# Substitutions in a nanobody against a Vibrionaceae phage protein

The surface this nanobody covered, on a phage protein from Vibrionaceae, was largely helical, with aromatic and aliphatic side chains set among acidic ones.

Target: MSEIIEQIEWLKRQFSSEAKKVRTNARERINYTYYKRVIENTKRKHPNDPLLDGLDVLLFEFYMLAEEYNG

Starting nanobody: QVQLVESGGGLVQAGGSLRLSCAASGYISSFSVMGWYRQAPGKERELVAGITIRSGTTYYADSVKGRFTISRDNAKNTVYLQMNSLKPEDTAVYYCAAYNSGDDPAAYWGQGTQVTVSS

Backbone model:
Amino acid sequence: MSEIIEQIEWLKRQFSSEAKKVRTNARERINYTYYKRVIENTKRKHPNDPLLDGLDVLLFEFYMLAEEYNG
Amino acid sequence: QVQLVESGGGLVQAGGSLRLSCAASGYISSFSVMGWYRQAPGKERELVAGITIRSGTTYYADSVKGRFTISRDNAKNTVYLQMNSLKPEDTAVYYCAAYNSGDDPAAYWGQGTQVTVSS
Repeated sequence: MSEIIEQIEWLKRQFSSEAKKVRTNARERINYTYYKRVIENTKRKHPNDPLLDGLDVLLFEFYMLAEEYNG
Repeated sequence: QVQLVESGGGLVQAGGSLRLSCAASGYISSFSVMGWYRQAPGKERELVAGITIRSGTTYYADSVKGRFTISRDNAKNTVYLQMNSLKPEDTAVYYCAAYNSGDDPAAYWGQGTQVTVSS
């Protein structure tokens, strides 16, 4: 599995875990800044790779989930 | 000041179609993603569809794949959601959202438009 595909799959698993926290009213905060940093580092390593376009949607989901849970 | 304005919601029979529009106005530096969320009464808000502005890559929730199509008009900063083969479970308030992932990241939401699908 390529490094970029592995990273995308890892992020998808993290999003599922964070969404479960919201559904179960867990007290942990969603760390949007951490996931933003991971995605930006992946983009830096693989500039202009079309597989990275999906990461912007995933980051959007993390941001929206963090706003809903933390607000 | 960014504003997202939805239109196109309404009442439709099951099996019917609706087309939602979302126009962005105001100070628009650079959106990386625009998309649609929905929230039915008593349910969590869910991402329905998204589109990247740079390349037009699309995302769909599994529940709408094959029935909904997101598209964009980059000249107008407008996205559309074509909803076909509508089902009663598609009934919800649909929200347009946009995300700027630059140095000052921010998300913007519309006021929502009601979509009601009757059996």

The target's Leu59, Phe60, Tyr63 and Met64 met the binder's CDR3 and framework, while its Asp53, Asp56 and Val57 faced CDR1 and CDR2. Numbering runs sequentially along each chain, without an antibody scheme. Nothing was measured in a lab: every structure and outcome was computed. Each trial altered the current lead, the best design so far, and was compared with it.

1. Thr57Ile/Ala97Gln/Ser101Thr. The binder's Thr57 in CDR2 hydrogen-bonded to target Asp53. In CDR3, Ala97 rested on target Phe60, and Ser101 grazed target Lys36 and Glu40. This form was predicted to grip the target less tightly and was dropped. It could not be placed reliably, but isoleucine lacks threonine's hydroxyl, and glutamine may have crowded Phe60.

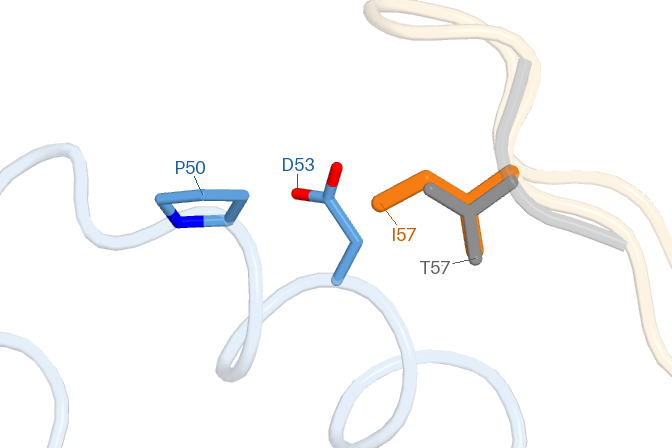
Thr57Ile near target Pro50 and Asp53, overlaid on the earlier pose, with the old side chain gray, the new one orange and target residues blue. In every panel, a dashed line is a polar contact in that particular model; the text counts only contacts that most of the models share.

2. Arg54Lys/Tyr59Asn/Ala98Pro. The binder's Arg54 brushed target Asn48 and Asp53, Tyr59 leaned on target Val57, and Ala98 just reached target Phe60. Predicted binding afterward was weaker, so the start remained the current lead. No dependable pose emerged. Asparagine may have covered Val57 poorly, or proline may have distorted CDR3.

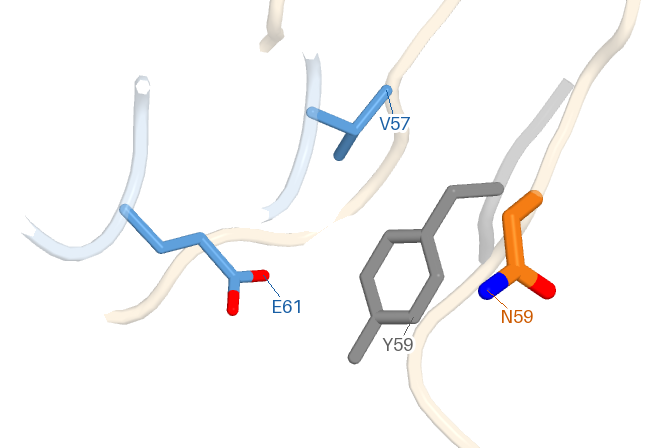
Tyr59Asn, overlaid on the earlier pose, beside target Val57 and Glu61.

3. Thr57Ser/Tyr99Gly. Binder Thr57 held target Asp53, while Tyr99 in CDR3 hydrogen-bonded to target Tyr32 and lay against it and its neighbors Leu59, Phe60 and Tyr63. The pair left the nanobody a weaker predicted binder and was discarded. Its position was uncertain, but removing the ring probably left that hydrophobic patch uncovered.

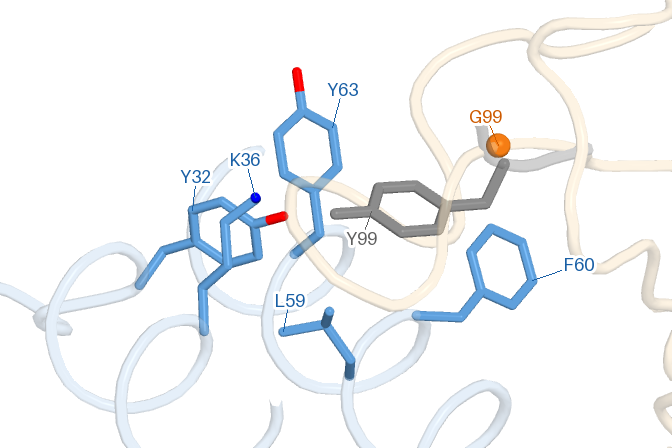
Tyr99Gly, overlaid on the earlier pose, with target Tyr32, Leu59, Phe60 and Tyr63.

4. Ser55Thr/Tyr99Trp/Ala107Met. Binder Ser55 in CDR2 hydrogen-bonded to target Asp53, Tyr99 covered the hydrophobic patch, and Ala107 in CDR3 touched target Tyr63 and Met64. This form was expected to hold the target less tightly and was not kept. With no trustworthy pose, crowding is only a guess, though every new side chain was larger.

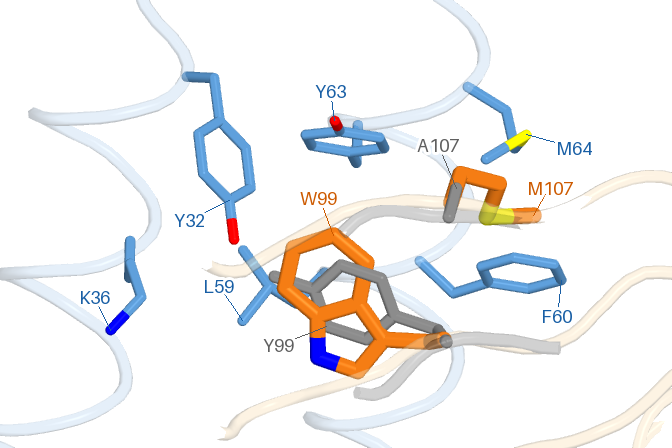
Tyr99Trp/Ala107Met, overlaid on the earlier pose, near target Phe60, Tyr63 and Met64.

5. Ser55Ala/Tyr99Phe. Both substitutions removed a binder hydroxyl, one bonded to target Asp53 and the other to target Tyr32. Computed binding was much stronger, and this became the current lead. Ala55 still touched Asp53, and Phe99 kept the ring's hydrophobic contacts. Binder Thr52 gained a hydrogen bond to Asp53 and framework Tyr37 one to target Glu61, while Ala107 lost contact with target Met64. Burying hydroxyls may have cost more than their bonds repaid, although neither substitution was tested alone.

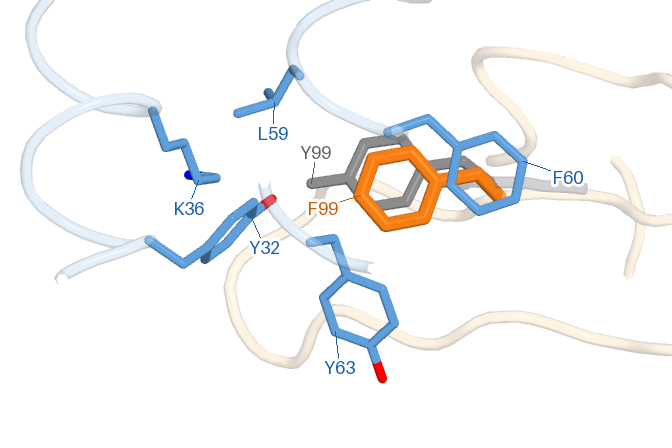
Tyr99Phe among target Tyr32, Leu59, Phe60 and Tyr63.

6. Arg54Gln/Ala107Trp. Binder Arg54 skimmed target Asp53, and Ala107 sat against target Phe60 and Tyr63. These substitutions made a far weaker binder in the prediction and were rejected. The model found no convincing placement. Tryptophan may not have fit where a methyl group had, and glutamine removed a positive charge near acidic target residues.

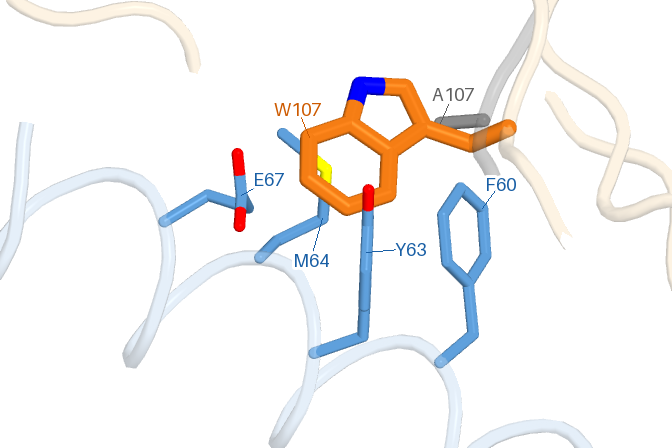
Ala107Trp, overlaid on the earlier pose, beside target Phe60, Tyr63 and Met64.

7. Val33Trp/Phe99Leu. Binder Val33 in CDR1 nestled against target Asp56, Val57 and Phe60, while Phe99 covered the adjoining patch. The modelled grip was much looser, and the current lead stood. The pose was unresolved. Tryptophan could have overfilled valine's space, and leucine lacks a flat face to offer the target's rings.

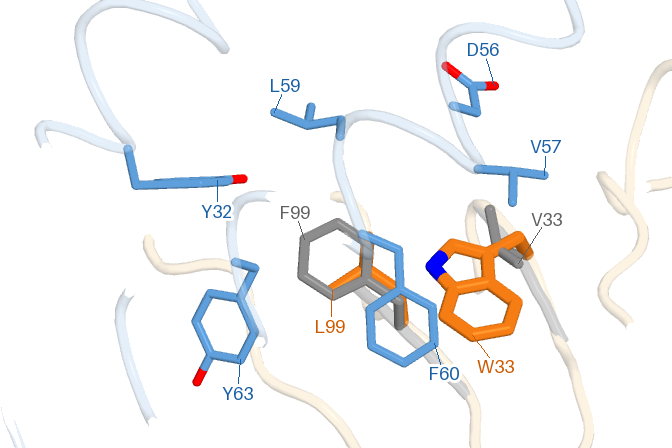
Val33Trp/Phe99Leu, overlaid on the earlier pose, with target Asp56, Val57, Phe60 and Tyr63.

8. Ser32Asp/Ala55Ser/Ser101Phe. Binder Ser32 in CDR1 grazed target Asp56, Ala55 touched target Asp53, and Ser101 lightly met target Tyr32, Lys36 and Leu59. Binding was predicted to be far weaker, so none was kept. Without a reliable pose the cause stayed open, but the restored hydroxyl at 55 and the ring at 101 were both candidates.

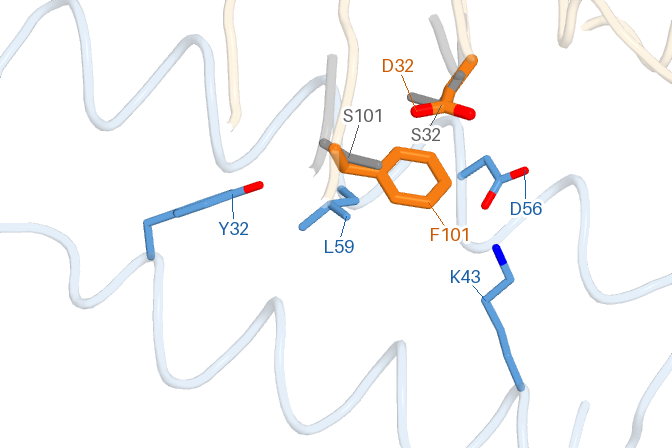
Ser32Asp/Ser101Phe with target Tyr32, Lys43, Asp56 and Leu59.

9. Gly56Thr/Pro105His. Binder Gly56 in CDR2 made glancing contact with target Asp53, and Pro105 in CDR3 lay against target Tyr32 and Tyr63. The result was a much weaker predicted binder, which was set aside. Its placement was doubtful. Glycine permits unusual backbone angles and proline restricts them, so either loop may have changed shape.

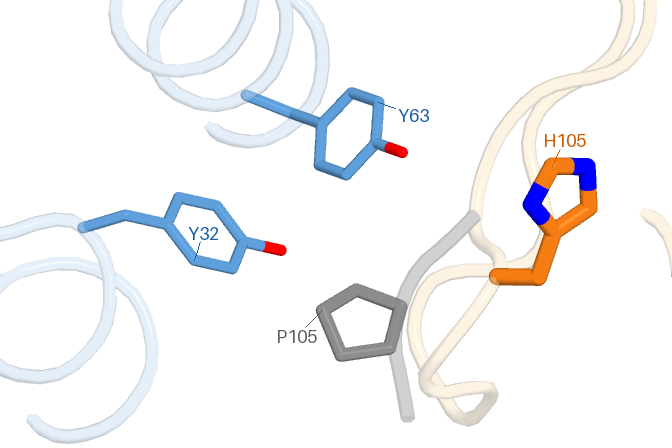
Pro105His beside target Tyr32 and Tyr63.

10. Gly56Glu/Thr57Ser. Binder Gly56 brushed target Asp53, while Thr57 hydrogen-bonded to it and also touched target Gly54. This form was computed to grip less tightly and was dropped. Ser57 kept the hydrogen bond but lost the Gly54 contact, and Glu56 found no lasting partner. The missing methyl group, the lost glycine or added negative charge near Asp53 could each have contributed.

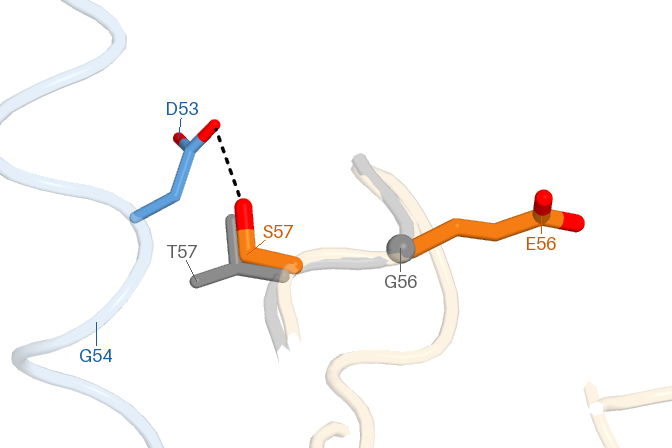
Gly56Glu/Thr57Ser near target Asp53 and Gly54.

11. Ala97Thr/Ser101Lys. Binder Ala97 rested on target Phe60, and Ser101 only skimmed target Tyr32, Lys36 and Leu59. Predicted binding was stronger, making this the current lead. Thr97 stayed on Phe60, while Lys101 lay along Leu59 and formed a salt bridge with target Asp56. Lysine's greasy stem and charged tip plausibly suited that mixed surface, although it approached target Lys43 and binder Tyr37 lost its bond to target Glu61. Thr97's share could not be separated.

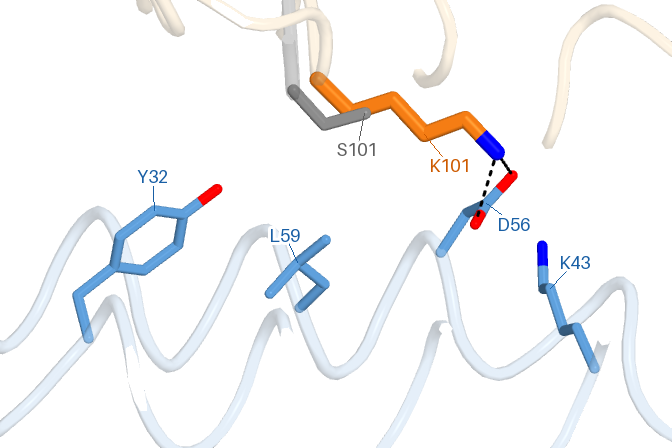
Ser101Lys with target Tyr32, Lys43, Asp56 and Leu59.

12. Thr52Phe/Ala55Gly/Thr97Ala. Binder Thr52 in CDR2 hydrogen-bonded to target Asp53, Ala55 touched the same residue, and Thr97 met target Phe60. The combination left a far weaker binder by prediction and was discarded. No clear pose was found. Phenylalanine may have been too bulky beside Asp53, while the other substitutions trimmed side chains that made contact.

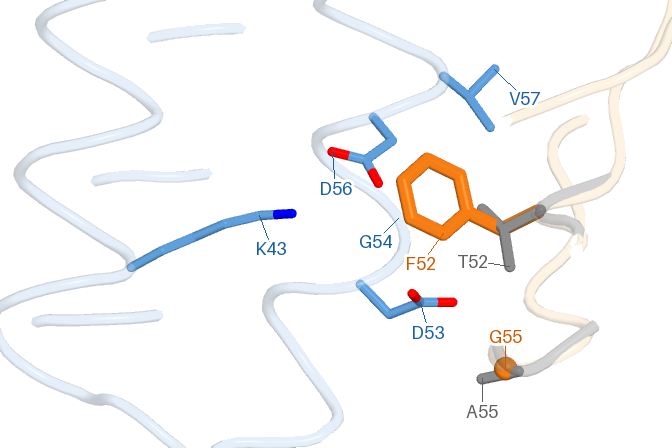
Thr52Phe/Ala55Gly, overlaid on the earlier pose, near target Asp53, Asp56 and Val57.

13. Ala98Met/Gly102Trp/Ala107Tyr. In the binder's CDR3, Ala98 grazed target Phe60, the Gly102 backbone hydrogen-bonded to target Lys36, and Ala107 touched target Tyr63. The expected grip was much weaker, so the current lead was unchanged. The variant could not be positioned with confidence, perhaps because so much added bulk kept the loop from seating.

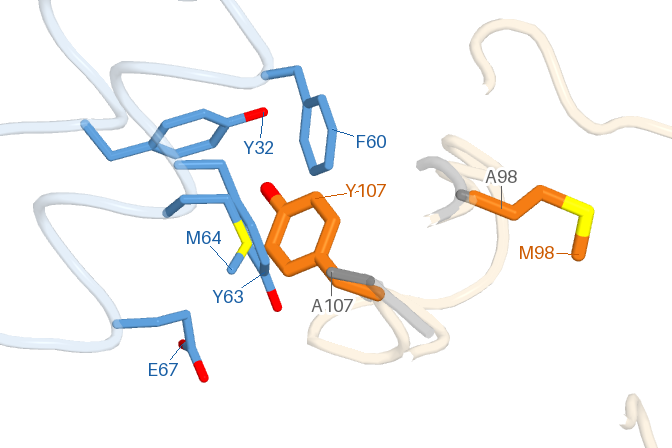
Ala98Met/Ala107Tyr, overlaid on the earlier pose, beside target Phe60, Tyr63 and Met64.

14. Ser32Asp/Thr52Val/Gly102Glu. Binder Ser32 had no consistent target contact, Thr52 hydrogen-bonded to target Asp53, and Gly102 bonded through its backbone to target Lys36. Modelled binding was stronger, and the variant became the current lead. Asp32 remained without a partner, Val52 touched the target only lightly, Glu102 sat near the like-charged target Glu40, and Lys101 lost its salt bridge. Those contacts did not explain the gain, which may have come from a shift in seating. Framework Arg45 now formed a salt bridge with target Glu67 and a hydrogen bond to the target's Met64 backbone, and the binder's Ala106 backbone bonded to target Tyr63.

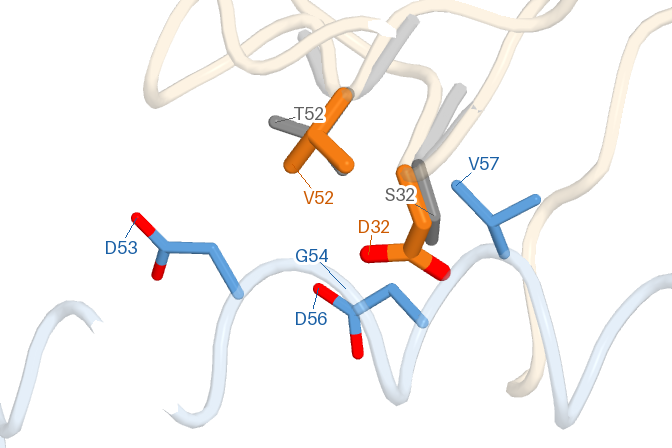
Ser32Asp/Thr52Val with target Asp53, Asp56 and Val57.

15. Ala55Asn/Glu102Asp/Ala107Phe. Binder Ala55 touched target Asp53, Glu102 lay near target Glu40, and Ala107 met target Tyr63 and Met64. These left the nanobody a much weaker predicted binder and were not retained. The pose was again uncertain. Every enlargement of Ala107 had fared poorly, suggesting a tight space, though each came with other substitutions.

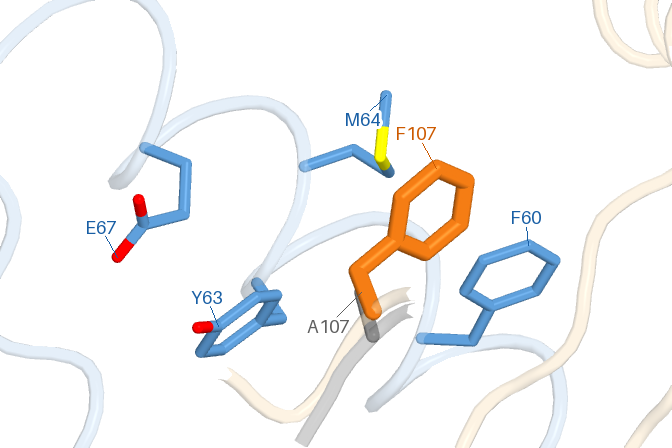
Ala107Phe, overlaid on the earlier pose, near target Phe60, Tyr63 and Met64.

16. Val33Tyr/Tyr59Leu/Phe99Trp. Binder Val33 contacted target Asp56, Val57 and Phe60, Tyr59 leaned on target Val57, and Phe99 covered target Leu59, Phe60 and Tyr63. This form was predicted to grip far less tightly and was dropped. It had no dependable placement, but larger rings at 33 and 99 may have crowded each other around Phe60.

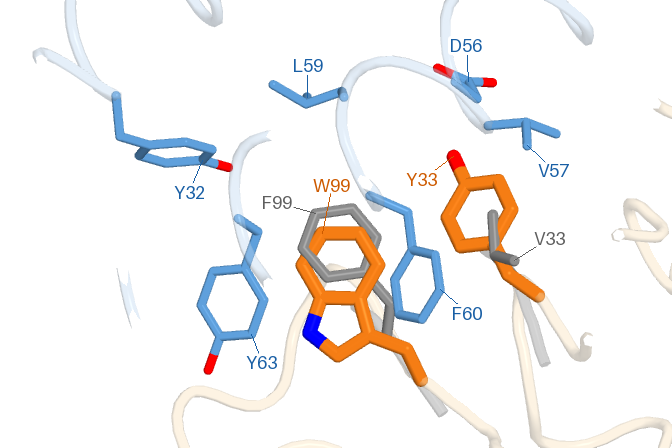
Val33Tyr/Phe99Trp, overlaid on the earlier pose, with target Val57, Leu59, Phe60 and Tyr63.

The best design came from trial 14 and carried Ser32Asp/Thr52Val/Ser55Ala/Ala97Thr/Tyr99Phe/Ser101Lys/Gly102Glu. Its interface was confidently modelled, and its predicted binding was far stronger than the start's.

Final nanobody: QVQLVESGGGLVQAGGSLRLSCAASGYISSFDVMGWYRQAPGKERELVAGIVIRAGTTYYADSVKGRFTISRDNAKNTVYLQMNSLKPEDTAVYYCTAFNKEDDPAAYWGQGTQVTVSS

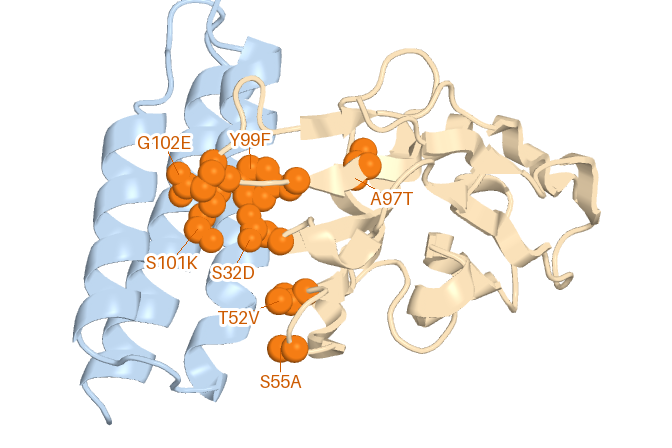
The final complex, with the target pale blue, the binder pale orange and side chains that differ from the start as orange spheres.

The predictions favored a close fit over the target's Leu59, Phe60, Tyr63 and Met64. On the binder, that meant phenylalanine at 99, compact side chains at 33, 97 and 107, and the framework's Tyr37 and Trp109 against Met64, with Lys101 reaching Leu59.

At the acidic edges, the favored binder kept Thr57 hydrogen-bonded to target Asp53, with small nonpolar Ala55 and Val52 nearby. Its Tyr59 covered target Val57, Arg54 paired with target Asp56, and Arg45 with target Glu67 and Glu68.

Because substitutions always came in groups, these preferences remain inferences. The predictions argued against bulky residues at binder positions 33, 52 and 107, against glycine, leucine or tryptophan at 99, and against replacing the binder's Gly56, Thr57, Tyr59 or Pro105.